Our target was adenylate kinase from Cyanobacteriota, possibly a single domain of it: MILGGPGSGKSTQARQLCRHLGIVEISSGNILRRAIAAQTDLGRKAQPYVEKGELVPDEILIEFMRQRLLEPDTVKGWVLEGYPRTAFQAEELDFLLEDLNQQLDWAIYLTVPESVMMTRSVARYVPSEQTPPTQNQAQDSTPSTKSRLDDHPEIVPRRIQLFYERTVPILEYYDYRQKLLTINGDQPPEQVQQNIWHKLELDD

Our starting design was a 71-residue minibinder: GEEEAKAKFREAVEMAVANGGGVYNVVYHLNKYGITREMFVQVYYSVSDPKQKDLLLEAYDFIFGSEDDDQ

Co-folded model of the target and the binder:
């Protein structure tokens, strides 16, 4: 799996790694959504929870992962995204993988300083009307239809805080098990890619 | 309409916060009501409750954070 905060480049690195190794990227959100739409047995079990605004139980989520990891397209390997989201789920994933005679090879953490996350987000932000932010519309903080929420400078500090609060327990879990691979994400994407491949012994 | 879809999505976010839900609830209702990225952003700025804003921020990263828009 690849972990990283806003502006870390984790999506780019996950795609490049999957392309290089000929493996699949697995999205936990897509698994749940498709199962509900197809009305599978697990989808029908999860549907009442999502409709009522309740947490989907961990025993249901782990069965979604089990069914996905038994599919033929995963036999060469995979990169999992969006799960685990807690240390408890990380432990549940390890038990699942043990049952499948597998193990997680690495949790890759792309480190980027908070100041760099702020700088990258601000540099990409373009106000909707290209007018100076001194107007009342600019203080309303309503972005243009071309602006992304994750690029808006006023929300970036809160996104960073939420990322760390959710992610630190997962990083600690994998670090204690010596499965955490920390990569400097404050580099050009090609250099980040080379560092990841070198640590994974994929230097070709 | 678009305004009705956004109103239903806003209610779903409020319900998720009230009942202890998370990003999977937001993903489900986003797809159910056909919420685009633009509509999501508009809903984010229309809510005032900090807990609803936080859930929307986490769900935004979960739904859109994996897209390759870092051009």
């Amino acid at each position: 799996m690849i972990l990283g905060g806003p502006g870390s480049g984790k999506s780019t690195q996950a795609r490049q790694l999957c392309r290089h190794l000929g493996i699949v990227e697995i999205s936990s959100g897509n698994i749940l959504r498709r199962a509900i739409a197809a009305q599978t047995d697990l989808g029908r079990k999860a549907q009442p929870y999502v409709e009522k605004g309740e947490l989907v139980p961990d025993e249901i989520l782990i069965e979604f992962m089990r069914q996905r990891l038994l599919e033929p397209d995963t036999v060469k390997g995979w990169v999992l995204e969006g799960y685990p989201r807690t240390a408890f789920q990380a432990e549940e994933l390890d038990f699942l993988l043990e049952d499948l005679n597998q193990q997680l090879d690495w949790a890759i953490y792309l480190t980027v300083p908070e100041s760099v996350m702020m700088t990258r987000s601000v540099a990409r932000y373009v106000p909707s009307e290209q007018t100076p932010p001194t107007q009342n519309q600019a203080q309303d903080s309503t972005p243009s239809t071309k602006s992304r929420l994750d690029d808006h400078p006023e929300i970036v500090p809160r996104r960073i805080q939420l990322f760390y609060e959710r992610t630190v327990p997962i990083l600690e879990y994998y670090d204690y098990r010596q499965k955490l691979l920390t990569i400097n994400g404050d580099q050009p994407p090609e250099q980040v890619q080379q560092n990841i491949w070198h640590k994974l012994e994929l230097d070709d | 309409g678009e305004e009705e879809a956004k109103a239903k999505f806003r209610e779903a976010v409020e319900m998720a916060v009230a009942n202890g839900g998370g990003v999977y609830n937001v993903v489900y209702h986003l797809n159910k009501y056909g919420i685009t990225r633009e509509m999501f952003v508009q809903v984010y700025y229309s809510v005032s409750d900090p807990k609803q804003k936080d859930l929307l921020l986490e769900a935004y990263d979960f739904i859109f954070g994996s897209e390759d828009d870092d051009q």

The site had several distinct parts. The binder's first two helices met the target's Val50 to Glu54 stretch and a nearby hydrophobic patch of Leu32, Ile36 and Leu61. Helix 3 lay against target Leu149, while helix 4 ran past target Arg85, Arg158 and Arg159 and extended an acidic tail toward target Ser11 and Arg15. Every structure and binding outcome here came from computation, and none from experiment.

We began on binder helix 4 with Asp61→Tyr, which scored below the parent sequence, meaning the best design up to that point. The aspartate had formed a salt bridge with target Arg159. Tyrosine instead leaned against target Lys10 and hydrogen-bonded to it, and binder Ser66 lost its hydrogen bonds. A bulky, neutral ring was probably a poor substitute for a negative charge among these basic residues.

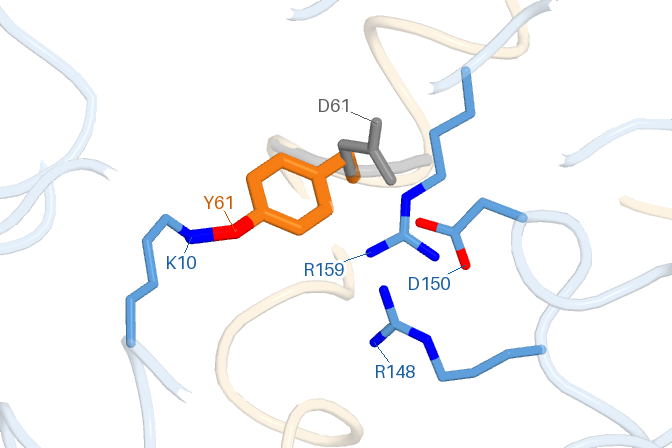
Asp61→Tyr near target Lys10 and Arg159, with the old side chain in gray, the new one in orange and target residues in blue. Here and below, any dashes link polar atoms that lie close in one sampled model; the text follows the consensus of the predictions, so the two can differ.

On helix 3, Tyr45→His left predicted binding about where it was. The tyrosine had rested on target Pro143 and Leu149, whereas the smaller histidine only grazed target Arg148. That packing apparently contributed little, or new contacts in the binder's tail made up for it. As with every tie, the parent sequence was kept.

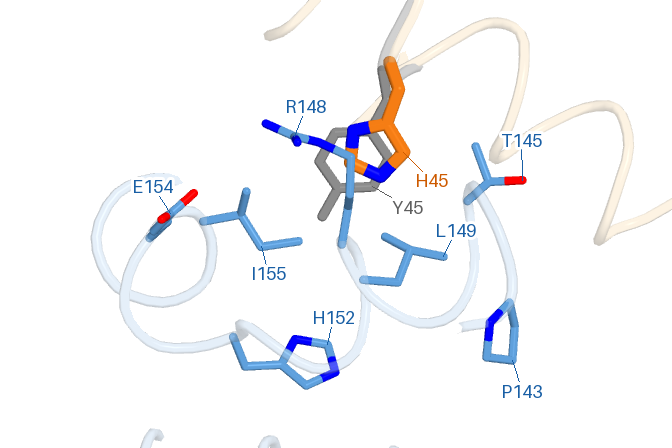
Tyr45→His beside target Pro143, Arg148 and Leu149.

Gly65→Asn, late in helix 4, was predicted to weaken binding. Glycine's backbone had hydrogen-bonded to target Ser11, and asparagine bonded to target Arg148 instead. Binder Ser66 also let go of target Ser11, and binder Glu58 lost its salt bridge with target Arg85. Adding a side chain here may have disturbed the seating of the helix.

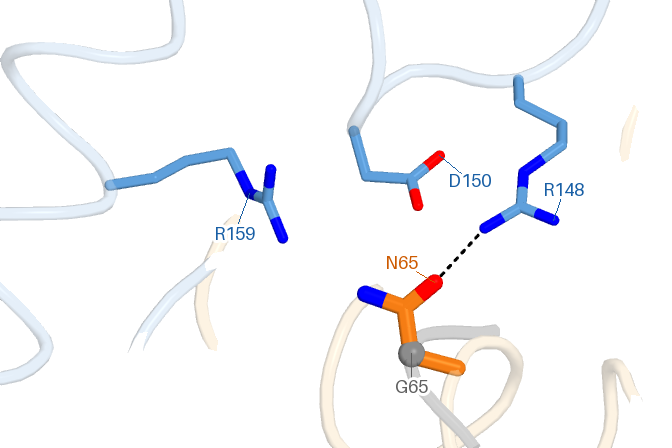
Gly65→Asn with target Arg148, Asp150 and Arg159.

Farther along the tail, Asp69→Tyr scored level with the parent sequence. The aspartate's backbone had hydrogen-bonded to target Arg124, while the tyrosine found no lasting partner. In this pose, at least, that bond seemed dispensable.

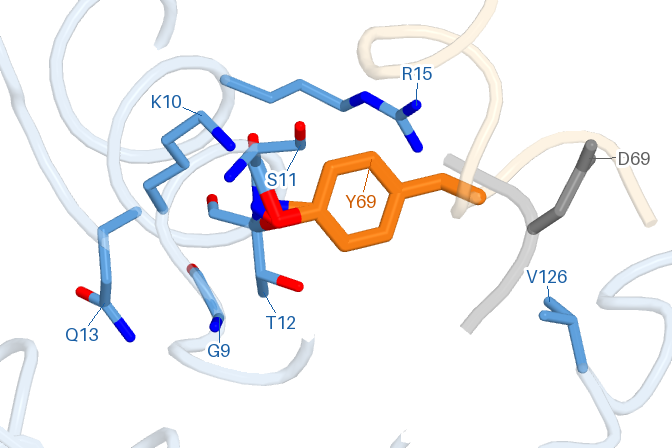
Asp69→Tyr near target Gly9 through Gln13 and Arg15.

Back on helix 3, Tyr45→Phe made no appreciable difference to predicted binding. Phenylalanine, which lacks tyrosine's hydroxyl, stayed on target Leu149 and exchanged target Pro143 for His152 and Ile155. With three different rings now scoring alike, binder position 45 looked tolerant.

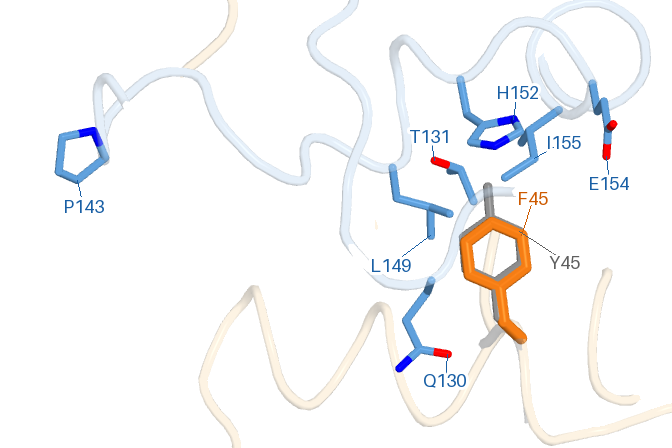
Tyr45→Phe among target Pro143, Leu149, His152 and Ile155.

Glu38→Leu, on the same helix, also tied with the parent sequence. Glutamate had only brushed target Thr145, and leucine made no consistent contact. A hydrophobic side chain usually helps by being buried, and this one presumably had no surface to cover.

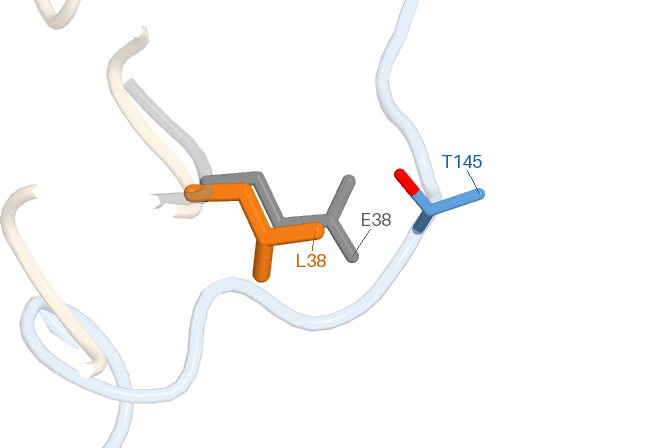
Glu38→Leu with target Thr145.

Moving to helix 2, His29→Tyr was predicted neither to strengthen nor to weaken binding. Histidine had lain against target Glu51, and tyrosine hydrogen-bonded to the backbone of target Val50 and Gly53. New hydrogen bonds often just replace bonds to water, which may be why the exchange came out even.

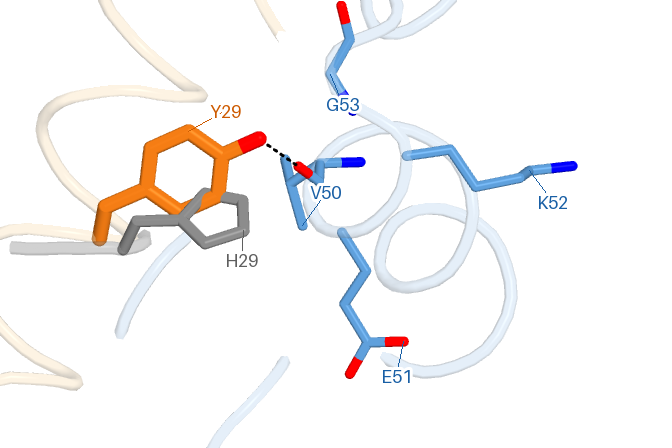
His29→Tyr beside target Val50 through Gly53.

With Glu58→Phe on helix 4, the variant scored below the parent sequence. Glutamate had formed salt bridges with target Arg85 and Arg166 while touching target Leu162. The ring lay against target Leu162 and Arg166 but could not pair with a charge. As at binder position 61, aromatic packing seemed unable to repay the loss of an acid.

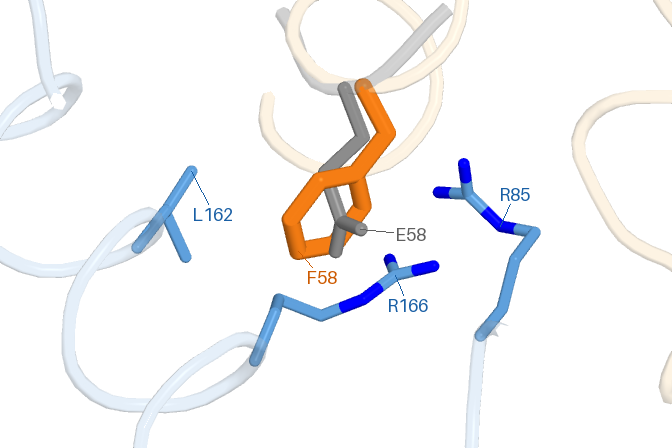
Glu58→Phe among target Arg85, Leu162 and Arg166.

The next variant combined Met15→Gln on helix 1 with Leu57→Lys and Ser66→His on helix 4, and it scored far below the parent sequence. Previously, the methionine had touched target Lys52, the leucine had nestled among target Leu149, Arg158, Arg159 and Leu162, and the serine had bonded to target Ser11 and Glu81. The variant could not be placed reliably, so its contacts were unknown. Repulsion between the new lysine and the arginines was plausible, but no single swap could be blamed.

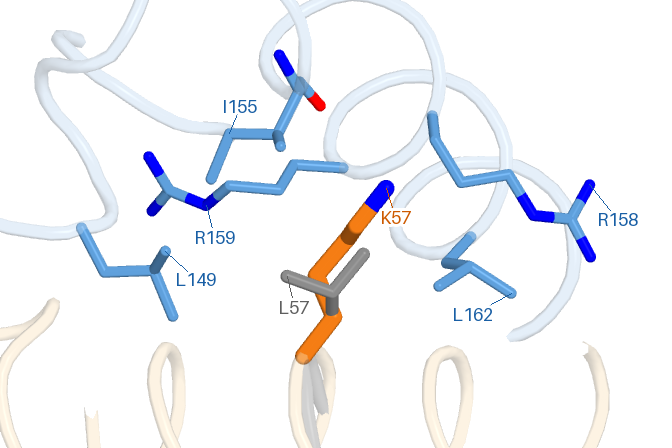
Leu57→Lys near target Leu149, Arg158, Arg159 and Leu162, with the variant laid onto the earlier design's pose.

Ala16→Thr, on helix 1, was predicted to strengthen binding. Alanine had hardly reached target Gly53, whereas threonine settled against it, and binder Leu57 picked up a contact with target Ile155. Glycine leaves its backbone exposed, so a somewhat larger side chain probably filled a gap over that loop. This variant became the parent sequence.

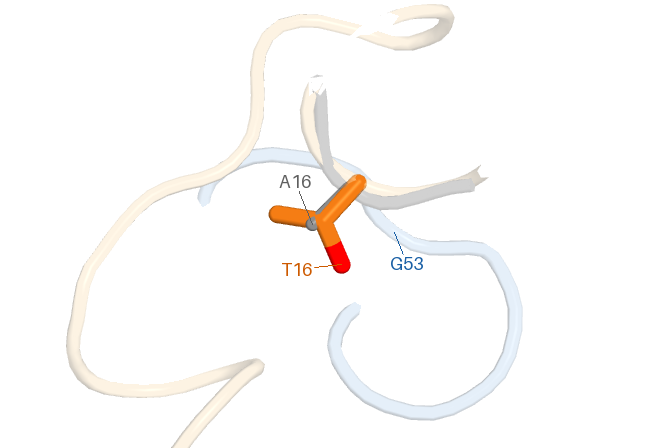
Ala16→Thr next to target Gly53.

On that background, Val27→Asp in helix 2 scored above the parent sequence. Valine had made only glancing contact with target Gly29 and Arg33. Aspartate lay against that arginine and formed a salt bridge with it, the likeliest source of the gain, although several contacts elsewhere also shifted. Binder Asp27 was carried forward alongside Thr16.

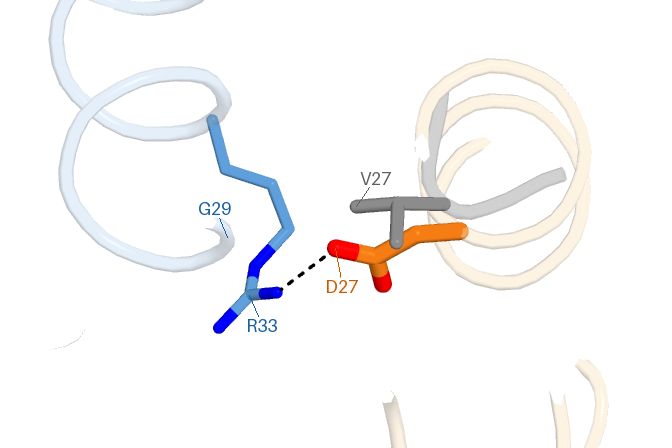
Val27→Asp with target Gly29 and Arg33.

Then came Asn25→Ala, Tyr45→His and Leu57→Ala, on helices 2, 3 and 4, which together were predicted to strengthen binding. Binder Asn25 had hydrogen-bonded to the backbone of target Tyr49, Val50 and Glu54, and alanine simply sat against target Val50 and Gly53. The histidine gave up tyrosine's hydrogen bonds to target His152 and Glu154 and made only faint contacts. Binder Ala57 kept target Arg158 and Arg159 but lost Leu149 and Leu162.

Meanwhile, binder Val41 reached target Tyr125 and binder Tyr44 reached target Glu154, so smaller side chains may have let the surfaces settle differently. The histidine had been neutral alone in an earlier background, and neither alanine was tested separately. All three swaps entered the parent sequence.

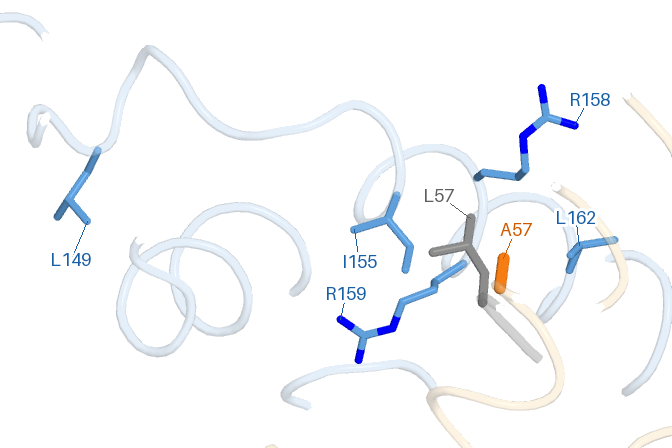
Leu57→Ala among target Leu149, Arg158, Arg159 and Leu162.

A variant carrying Gly21→Ile in the loop after helix 1, with Lys53→Arg and Ala57→Lys on helix 4, was predicted to weaken binding greatly. In the parent sequence, the glycine shared a backbone hydrogen bond with target Gly53, the lysine paired with target Glu154, and the alanine touched target Arg158 and Arg159. No trustworthy arrangement emerged for the variant. Lysine at binder position 57 had now accompanied two large drops, which fitted charge repulsion, though a branched residue in the glycine loop could also have contributed.

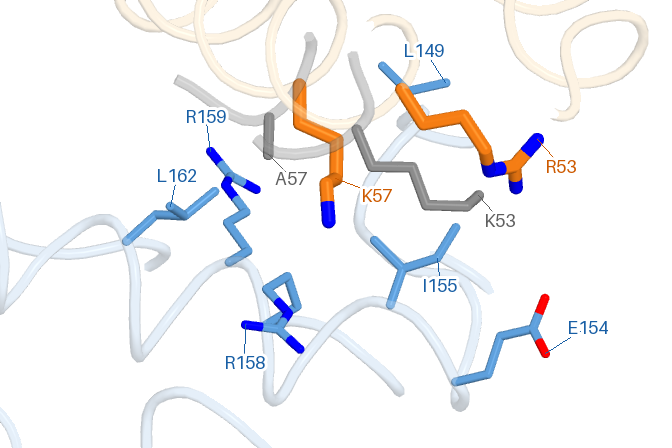
Ala57→Lys and Lys53→Arg near target Glu154, Arg158 and Arg159.

In the tail, Asp68→Leu scored on a par with the parent sequence. Leucine gave up a salt bridge with target Arg159, but it preserved the backbone hydrogen bond to target Arg124 and added packing there. The changes may have cancelled, particularly as binder Asp61 already offered target Arg159 a negative partner.

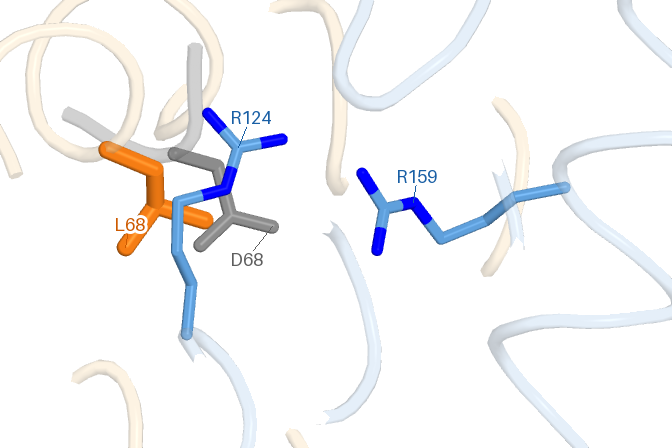
Asp68→Leu with target Arg124 and Arg159.

Taken together, Gly21→Ser, Ala57→Trp and Asp69→Ser scored below the parent sequence, and the binder shifted on the target. The loop serine kept the backbone bond to target Gly53 and added bonds to target Glu54 and Leu55. Tryptophan reached target Val122, Arg159 and Phe163. In the tail, binder Asp69 had by this stage been hydrogen-bonding to the backbone of target Ser8 through Lys10 and Ser11, a loop suited to cradling a negative group, and its replacement merely skimmed target Arg15. Losing that anchor or accommodating the large ring could explain the drop, but the swaps were not separated.

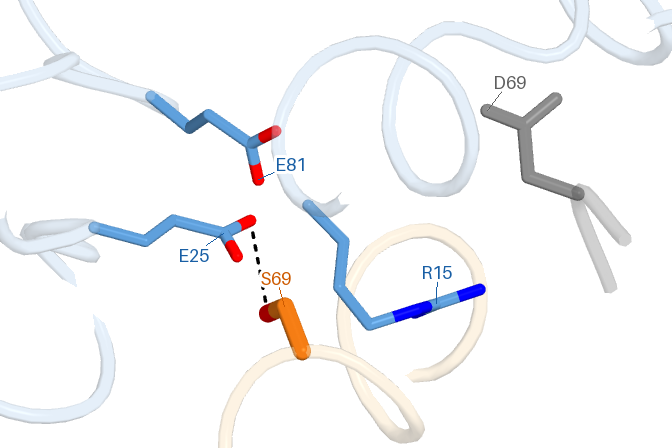
Asp69→Ser near target Arg15, Glu25 and Glu81, with the old binder laid onto the new pose.

Predicted binding held steady with Tyr28→His on helix 2. Histidine retained tyrosine's contacts with target Val50 and Glu51, including the hydrogen bond to the glutamate, but no longer reached target Ile36 or Gln47. The smaller ring apparently did enough of the same job.

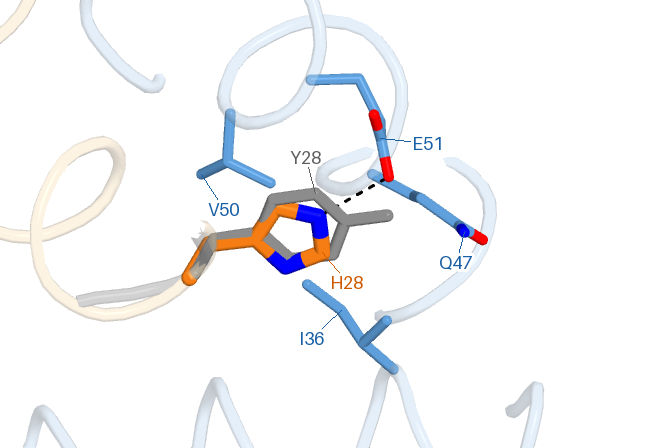
Tyr28→His among target Ile36, Gln47, Val50 and Glu51.

Glu38→Gln on helix 3 scored about the same as the parent sequence. The glutamate had no stable partner, and glutamine came only into fleeting contact with target Asp150. Like the earlier leucine, it suggested that this position lay at the margin of the interface.

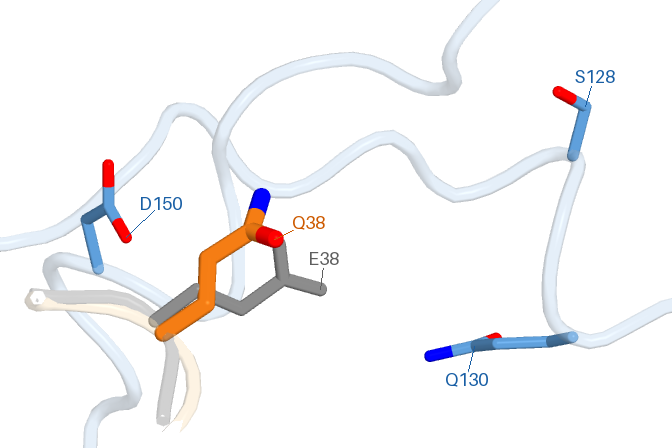
Glu38→Gln with target Ser128, Gln130 and Asp150.

Combining Thr16→Asn, Asp27→Glu and Tyr60→Glu, on helices 1, 2 and 4, was predicted to weaken binding. Binder Asn16 still touched target Gly53, and binder Glu27 still paired with target Arg33. Binder Glu60 kept tyrosine's contacts with target Ile155 and Arg159, adding a salt bridge to that arginine and a hydrogen bond to target Tyr125. These local contacts did not explain the drop. The cost may have arisen elsewhere, since binder Tyr44 lost its hold on target Arg158 and binder Arg37 came near the like charge of target Arg159.

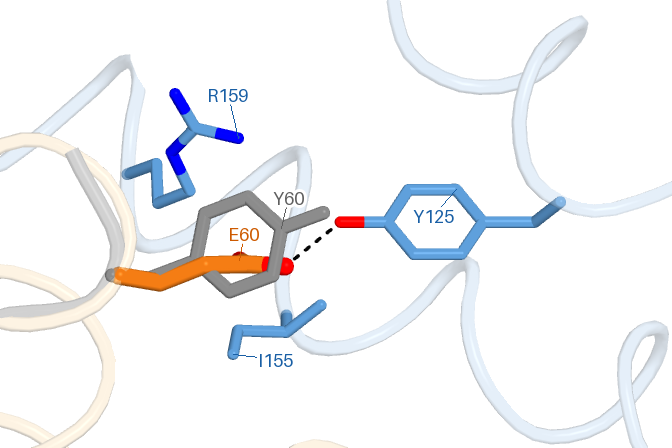
Tyr60→Glu beside target Tyr125, Ile155 and Arg159.

The best design overall therefore carried Ala16→Thr, Asn25→Ala, Val27→Asp, Tyr45→His and Leu57→Ala. It scored far above the starting design, and its interface was predicted with confidence.

Its sequence was: GEEEAKAKFREAVEMTVANGGGVYAVDYHLNKYGITREMFVQVYHSVSDPKQKDLLAEAYDFIFGSEDDDQ

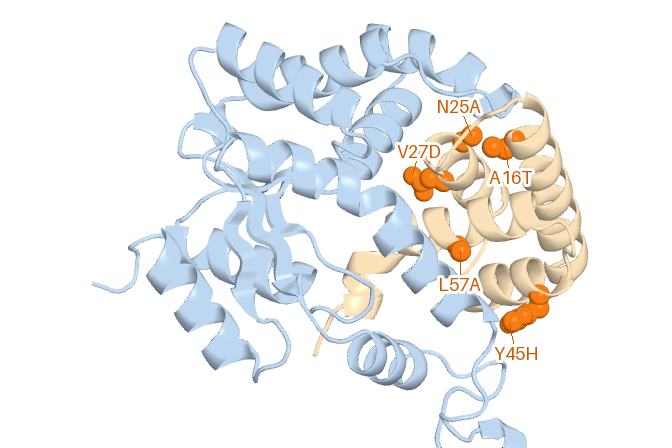
The whole final complex, with the target in pale blue, the binder in pale orange and the side chains that differ from the start as orange spheres.

So what did this target want from a binder? Above all, the predictions favored acids facing its arginines: binder Asp27 against target Arg33, binder Glu58 against target Arg85, and binder Asp61 against target Arg159. Each was supported by a single swap, as was threonine at binder position 16, resting on target Gly53. Alanines at binder positions 25 and 57 were favored only as part of a group.

The modelled interface also rested on binder Tyr24, Tyr44, Tyr60 and Phe62 for aromatic packing, on binder Gly21 for a backbone hydrogen bond, and on binder Asp69 in the target's Ser8 to Ser11 loop, although none was tested alone in the final design. There was more freedom at binder positions 28, 29 and 45, which accepted other rings, and at 38 and 68, which could do without their charge.

The predictions argued against aromatic replacements for the acids at binder positions 58 and 61, and against asparagine in place of binder Gly65. More tentatively, because these swaps came with others, they disfavored replacing binder Gly21 or putting lysine or tryptophan at binder position 57, beside the target's arginines.